Scientist: The target is the Ragulator complex protein LAMTOR4 homolog from Dictyostelia: MSAPDILKDFKGSLTIEQDGSISSASGILQESFYNNKEFASTIISMLHDVNKITSSNNQEFKRMTVSFSEQTFIVTAIGTKIYVVVQ

The starting nanobody, numbered sequentially along its chain, is: QVQLVESGGGLVQAGGSLRLSCAASGSILDALSVGWYRQAPGKQRELVAAIFLNRGPDYADSVKGRFTLSRDNAKNTVYLQMNSLKPEDTAVYYCNVWLRTQYWGQGTQVTVSS

Structure prediction before any mutation:
Amino acid sequence: MSAPDILKDFKGSLTIEQDGSISSASGILQESFYNNKEFASTIISMLHDVNKITSSNNQEFKRMTVSFSEQTFIVTAIGTKIYVVVQ
Amino acid sequence: QVQLVESGGGLVQAGGSLRLSCAASGSILDALSVGWYRQAPGKQRELVAAIFLNRGPDYADSVKGRFTLSRDNAKNTVYLQMNSLKPEDTAVYYCNVWLRTQYWGQGTQVTVSS
């Protein structure tokens, strides 16, 4: 299984490069609030803080899920790219 | 603020080996990413190998099976073992560490002669 399971049946997706730039956006994440560097920087900052919790245990990051009343954001990493999807 | 000092570069014949080291002046335990990039003359800087979010390492296709990225958290040091070197591996190699911001070493030259 080579493709990430989390990309299936989602409302939108966003790919963030290591330099913070957005290389791909689809669905509702194409809107200017999401498809911009400020949103990407926020995601990166959250990942940095999450990594700080787990780095002393040398654990591999798998996925971060942030749920709101109407939307769920799922953040994962493959290689050096960050993938954000919305359910 | 972290400073990165690379060492281990130099001139080597094709088929040879080198080990690059990147010593950090502070803790890199919390780094989002540690890795190596390279830039050959007239080319864009490219990823060689990285550990991102404690996943990987991931390698460029051109170096898979020949290069090995490792880290020693106690020494705040990142290593790149380069085996079976080819002339196309000739480049300046840069250490990269992503803490709150990205830190880069000044680079170390690797030259592989035929």

Colleague: All structures and binding outcomes here are computed, not measured.

Scientist: Is binding lost with Asn54Thr and Asp58His in the binder's CDR2?

Colleague: Yes, predicted binding declines from the starting design. Asn54 hydrogen-bonds to the backbone of target Gln59, and Asp58 rests against target Gly79. Threonine may be too short for that bond, but the mutant has no reliable pose to check.

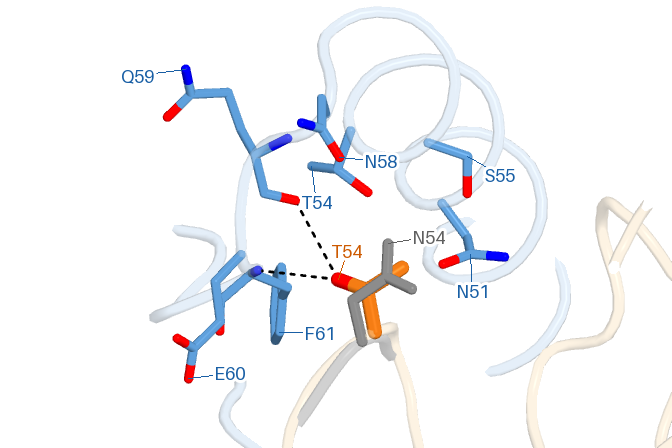
Asn54Thr near target Gln59 and Glu60, with the old side chain gray, the new one orange and target residues blue. These views use one predicted model apiece and draw its polar contacts as dashes; the discussion ignores those that don't recur across predictions.

Scientist: What is expected of Asp30His and Leu32His in CDR1?

Colleague: Binding is likely impaired. Asp30 hydrogen-bonds to target Asn51 and Ser55 and touches Lys52, while Leu32 covers target Leu47 and Asn51. The mutant's placement is uncertain, though losing an acid beside lysine or a hydrophobe beside leucine could hurt.

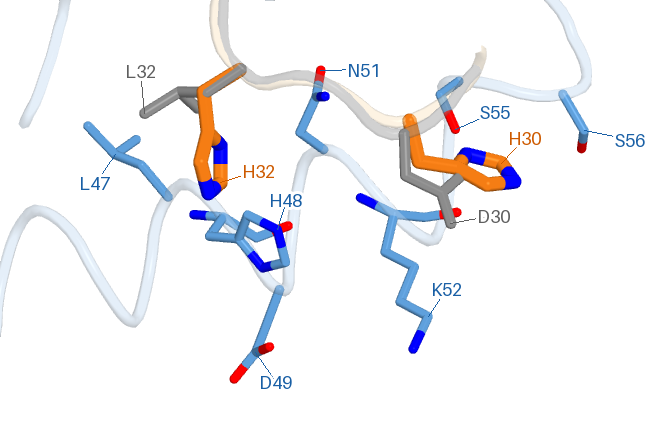
Asp30His and Leu32His, laid onto the earlier design's pose, near target Leu47, Asn51 and Lys52.

Scientist: Do Leu29Trp and Arg55Phe reduce affinity?

Colleague: Yes, predicted affinity decreases. Leu29 in CDR1 lies against target Ser55 and Ser56. Arg55 in CDR2 forms a salt bridge with target Glu60 and hydrogen-bonds to the backbone of Phe61 and Ala77. Phenylalanine can do neither, though no dependable pose emerges to show the new contacts.

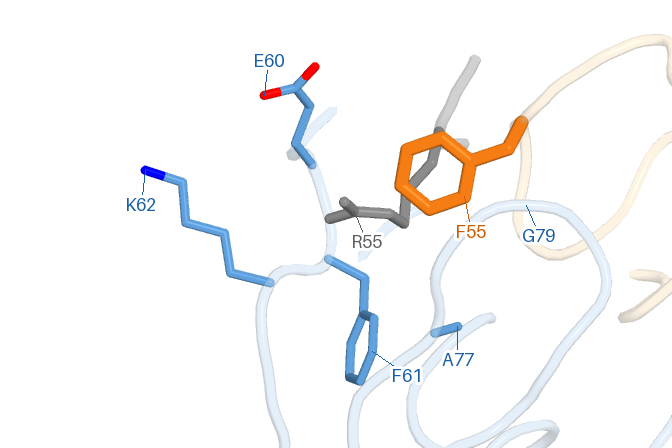
Arg55Phe near target Glu60, Phe61 and Ala77.

Scientist: Would Arg55Gly with Trp98Gln be worth keeping?

Colleague: No, modelled binding declines. Glycine removes the arginine's side chain, and glutamine replaces a CDR3 ring that packs against target Gln18 and Ile44. Either loss might matter, and this mutant cannot be placed with confidence.

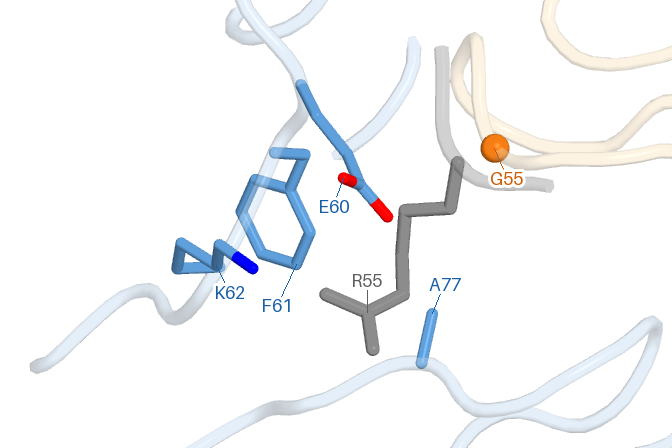
Arg55Gly near target Glu60, Phe61 and Ala77.

Scientist: Judge Leu32Asn with Phe52Gln: does binding drop?

Colleague: Yes, it is predicted to drop. Leu32 sits on target Leu47, and Phe52 in CDR2 on target Ala77, Thr80 and Ile82. Polar amides probably suit these largely hydrophobic surfaces poorly, although the pose is again unresolved.

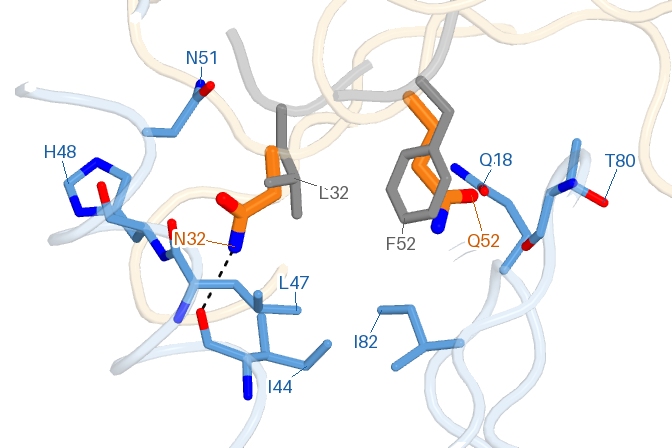
Leu32Asn and Phe52Gln near target Leu47, Thr80 and Ile82.

Scientist: Is binding lost with Leu99Ile in CDR3?

Colleague: No, it's preserved in the prediction. Leucine only grazes target His48, and isoleucine packs against it with no evident benefit. The starting sequence remains the best design so far.

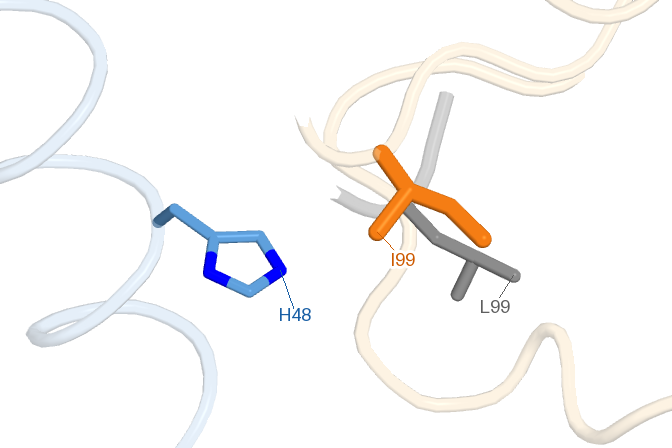
Leu99Ile beside target His48.

Scientist: How should Phe52Leu with Gln102Ser compare?

Colleague: Binding is likely improved, making this the best design so far. Leu52 keeps the ring's contacts with target Ala77, Thr80 and Ile82 and adds Lys81. In CDR3, Ser102 gives up glutamine's hydrogen bond to the backbone of target Gln18. A flexible hydrophobe may fit better at 52, but the two mutations' effects can't be separated.

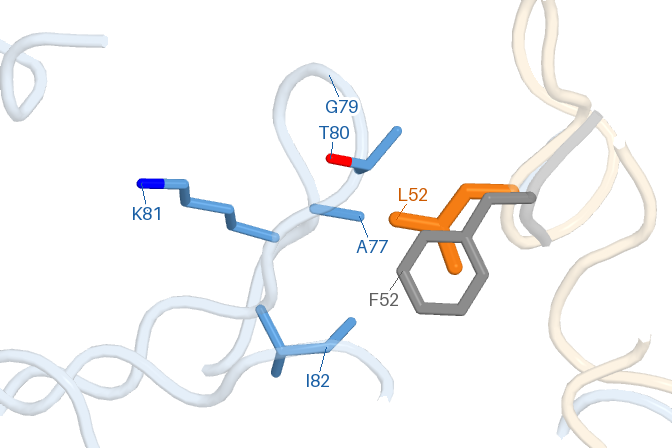
Phe52Leu near target Ala77, Thr80, Lys81 and Ile82.

Scientist: Do Trp98Leu and Ser102Asn reduce affinity?

Colleague: No, predicted affinity increases, and both carry forward. Leu98 keeps target Ile44 but drops tryptophan's contacts with Glu17, Gln18 and Ile82. Asn102 hydrogen-bonds to the backbone of target Asp19, which serine only brushed. The binder's Tyr37 and Ala50 gain contacts with Asp19 and Gln18 respectively, so perhaps removing the bulky ring lets this target loop settle closer.

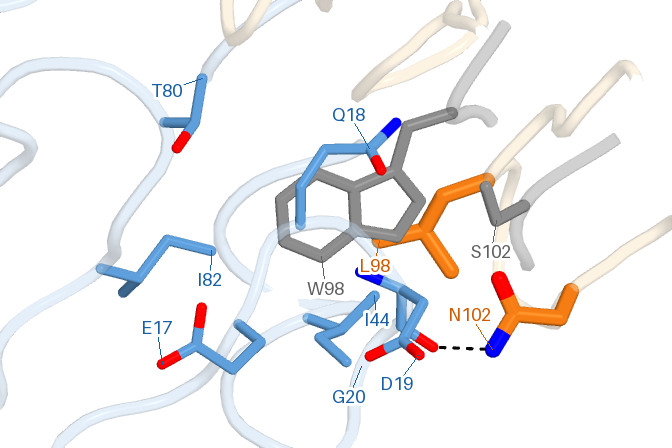
Trp98Leu and Ser102Asn near target Gln18, Asp19 and Ile44.

Scientist: Would Leu32Ile and Leu53Ile be worth adopting?

Colleague: Not especially; computed binding barely changes, so neither is kept. Position 32 retains target Leu47 and trades Ile44 for His48 and Asn51. Position 53, in CDR2, retains target Phe61 and trades Asn51 for Leu47 and Ala77. Similar hydrophobes seem simply to redistribute the packing.

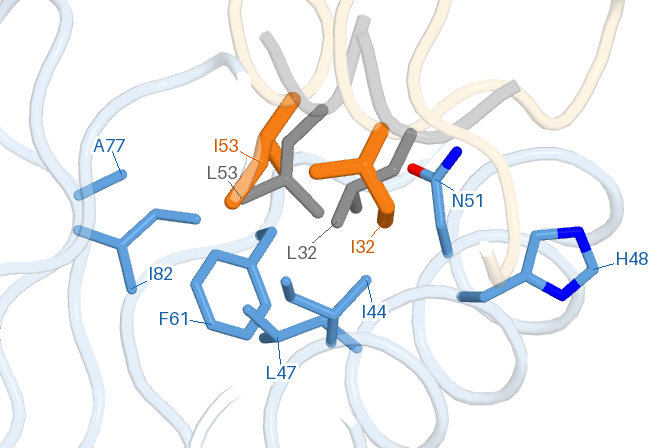
Leu32Ile and Leu53Ile near target Leu47, His48 and Phe61.

Scientist: Does binding drop with Asp58Tyr and Arg100Gln?

Colleague: Yes, it drops sharply in the prediction. Tyr58 touches target Gly79 and Thr80, as aspartate does. In CDR3, Gln100 keeps target His48 but loses arginine's salt bridge to Asp49 and hydrogen bonds to Ser45. That loss is the likelier cause, though tyrosine may contribute.

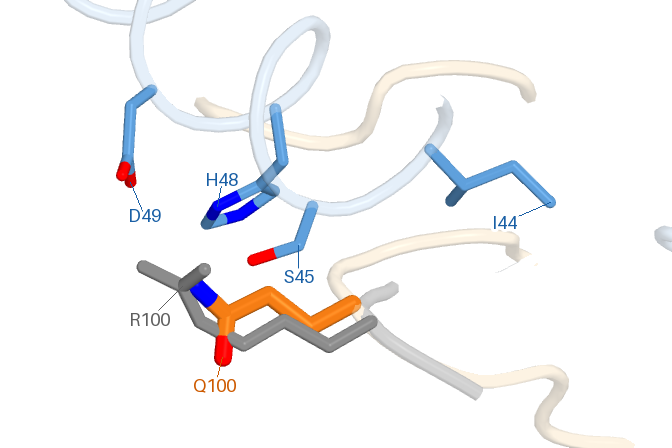
Arg100Gln near target Ser45, His48 and Asp49.

Scientist: Is binding lost with Leu32Val and Ser33Ala in CDR1?

Colleague: No, a gain is predicted, and this becomes the best design so far. Val32 stays on target Leu47 and swaps Ile44 for His48. Ala33 still touches target Gln18, without serine's hydrogen bond. Backbone hydrogen bonds return between binder Asp30 and target Asn51, and between binder Leu53 and target Phe61, suggesting that smaller side chains help the loops seat.

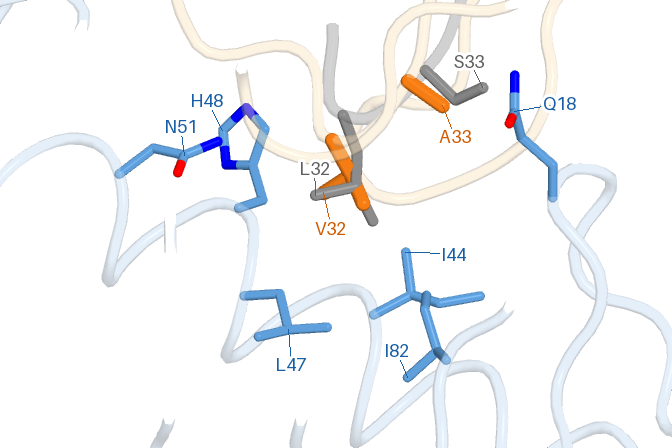
Leu32Val and Ser33Ala near target Gln18, Leu47 and His48.

Scientist: What is the expected outcome of Asn102Ser alone?

Colleague: Binding is likely improved, so serine is kept. It preserves the hydrogen bond to the backbone of target Asp19 with less bulk. The binder's Tyr37 now hydrogen-bonds to target Gln18 and touches Asp19, and its Leu98 reaches target Gly20. This suggests the earlier gain with asparagine owes more to Trp98Leu.

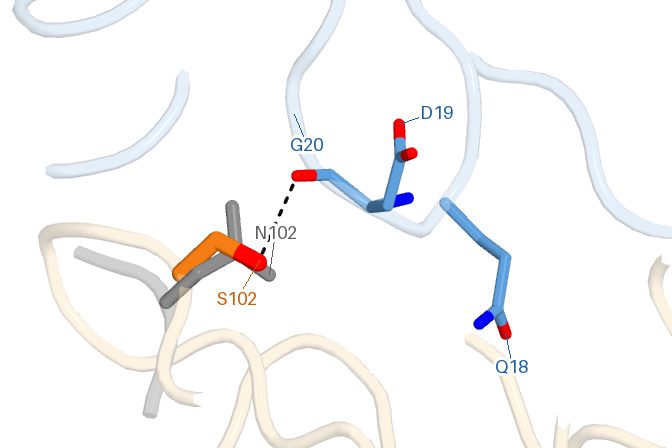
Asn102Ser near target Gln18, Asp19 and Gly20.

Scientist: Does Arg100Ser reduce affinity?

Colleague: Yes, modelled affinity decreases. Arginine lies along target Ser45 and His48 and pairs with Asp49, whereas serine hardly reaches that helix. As a lone mutation, it supports the value of a long, positive side chain here, even with target Lys52 nearby.

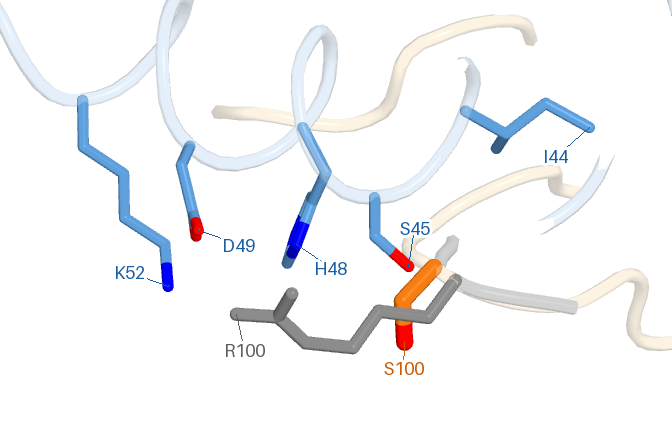
Arg100Ser near target Ser45, His48, Asp49 and Lys52.

Scientist: Would Ala33His and Leu53Ile be worth keeping?

Colleague: No, predicted binding declines steeply. His33 still touches target Gln18, but the binder's Leu47 and Ala50 lose contact with it. Ile53 keeps target Leu47 and Phe61 and adds Ala77, but loses the backbone hydrogen bond to Phe61. Since Leu53Ile is tolerated in an earlier pairing, crowding by histidine is the stronger suspect.

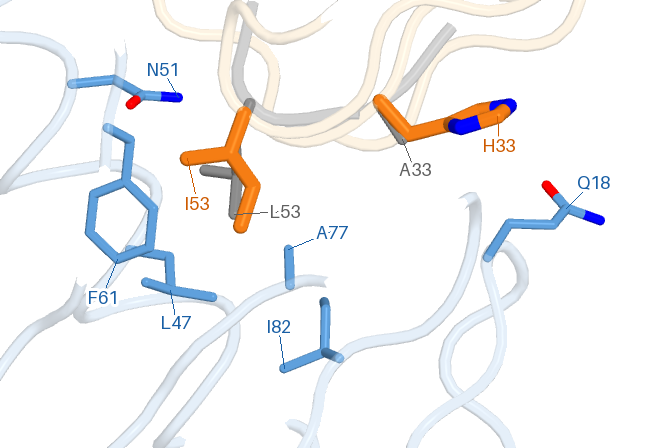
Ala33His and Leu53Ile near target Gln18, Leu47 and Phe61.

Scientist: Judge Leu52Phe with Arg55Gly: does binding drop?

Colleague: Yes, a large drop is predicted. Phe52 keeps target Thr80, Lys81 and Ile82 but exchanges Ala77 for Gln18. Gly55 loses the salt bridge to target Glu60 and the hydrogen bonds to Phe61 and Ala77. Every mutant lacking Arg55 fares worse, though each carries a second mutation.

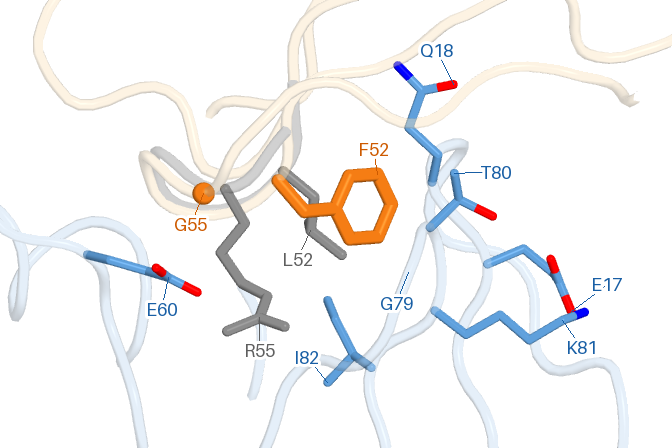
Leu52Phe and Arg55Gly near target Glu60, Thr80 and Ile82.

Scientist: Is binding lost with Leu52Val and Leu98Pro?

Colleague: Yes, computed binding declines heavily. The shorter Val52 keeps target Thr80 and Ile82 and picks up Gln18, but misses Ala77 and Lys81. Pro98 loses leucine's packing on target Asp19, Gly20 and Ile44, and may also distort CDR3.

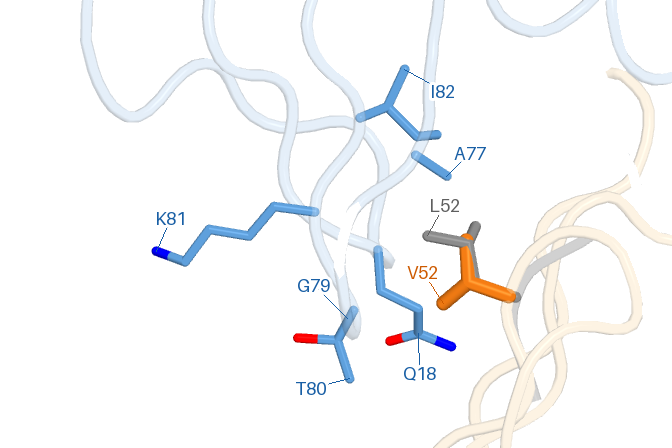
Leu52Val near target Gln18, Ala77, Lys81 and Ile82.

Scientist: Which design is best overall?

Colleague: The one carrying Leu32Val, Ser33Ala, Phe52Leu, Trp98Leu and Gln102Ser. It is predicted to bind far better than the start, with a confidently modelled interface: QVQLVESGGGLVQAGGSLRLSCAASGSILDAVAVGWYRQAPGKQRELVAAILLNRGPDYADSVKGRFTLSRDNAKNTVYLQMNSLKPEDTAVYYCNVLLRTSYWGQGTQVTVSS

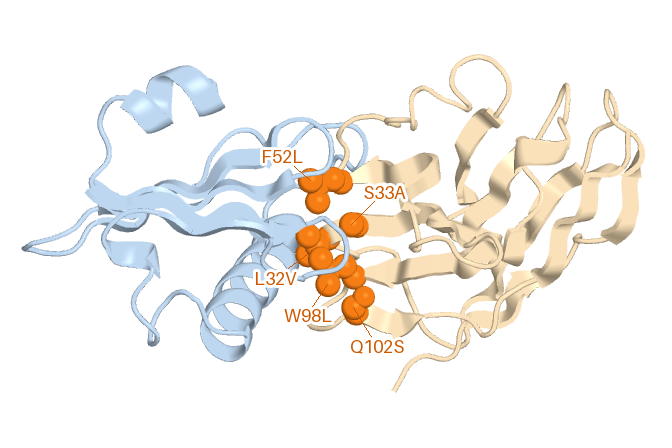
The final complex, with the target pale blue, the binder pale orange and side chains that differ from the start as orange spheres.

Scientist: What does this target want from a binder?

Colleague: The predictions favor modest aliphatic side chains on its hydrophobic patches: Val32 and Leu53 on target Leu47 and its surroundings, Leu52 on target Ala77 and Ile82, and Leu98 on target Ile44. They favor arginines at 55 and 100 to pair with target Glu60 and Asp49, with the firmer evidence at 100. Beside the target's Gln18 and Asp19 they favor small residues, Ala33 and Ser102, which appear to leave room for the binder's framework.

They argue against removing either arginine, polar residues at 32 or 52, bulk at 33 and proline at 98, though most of these warnings rest on paired mutations.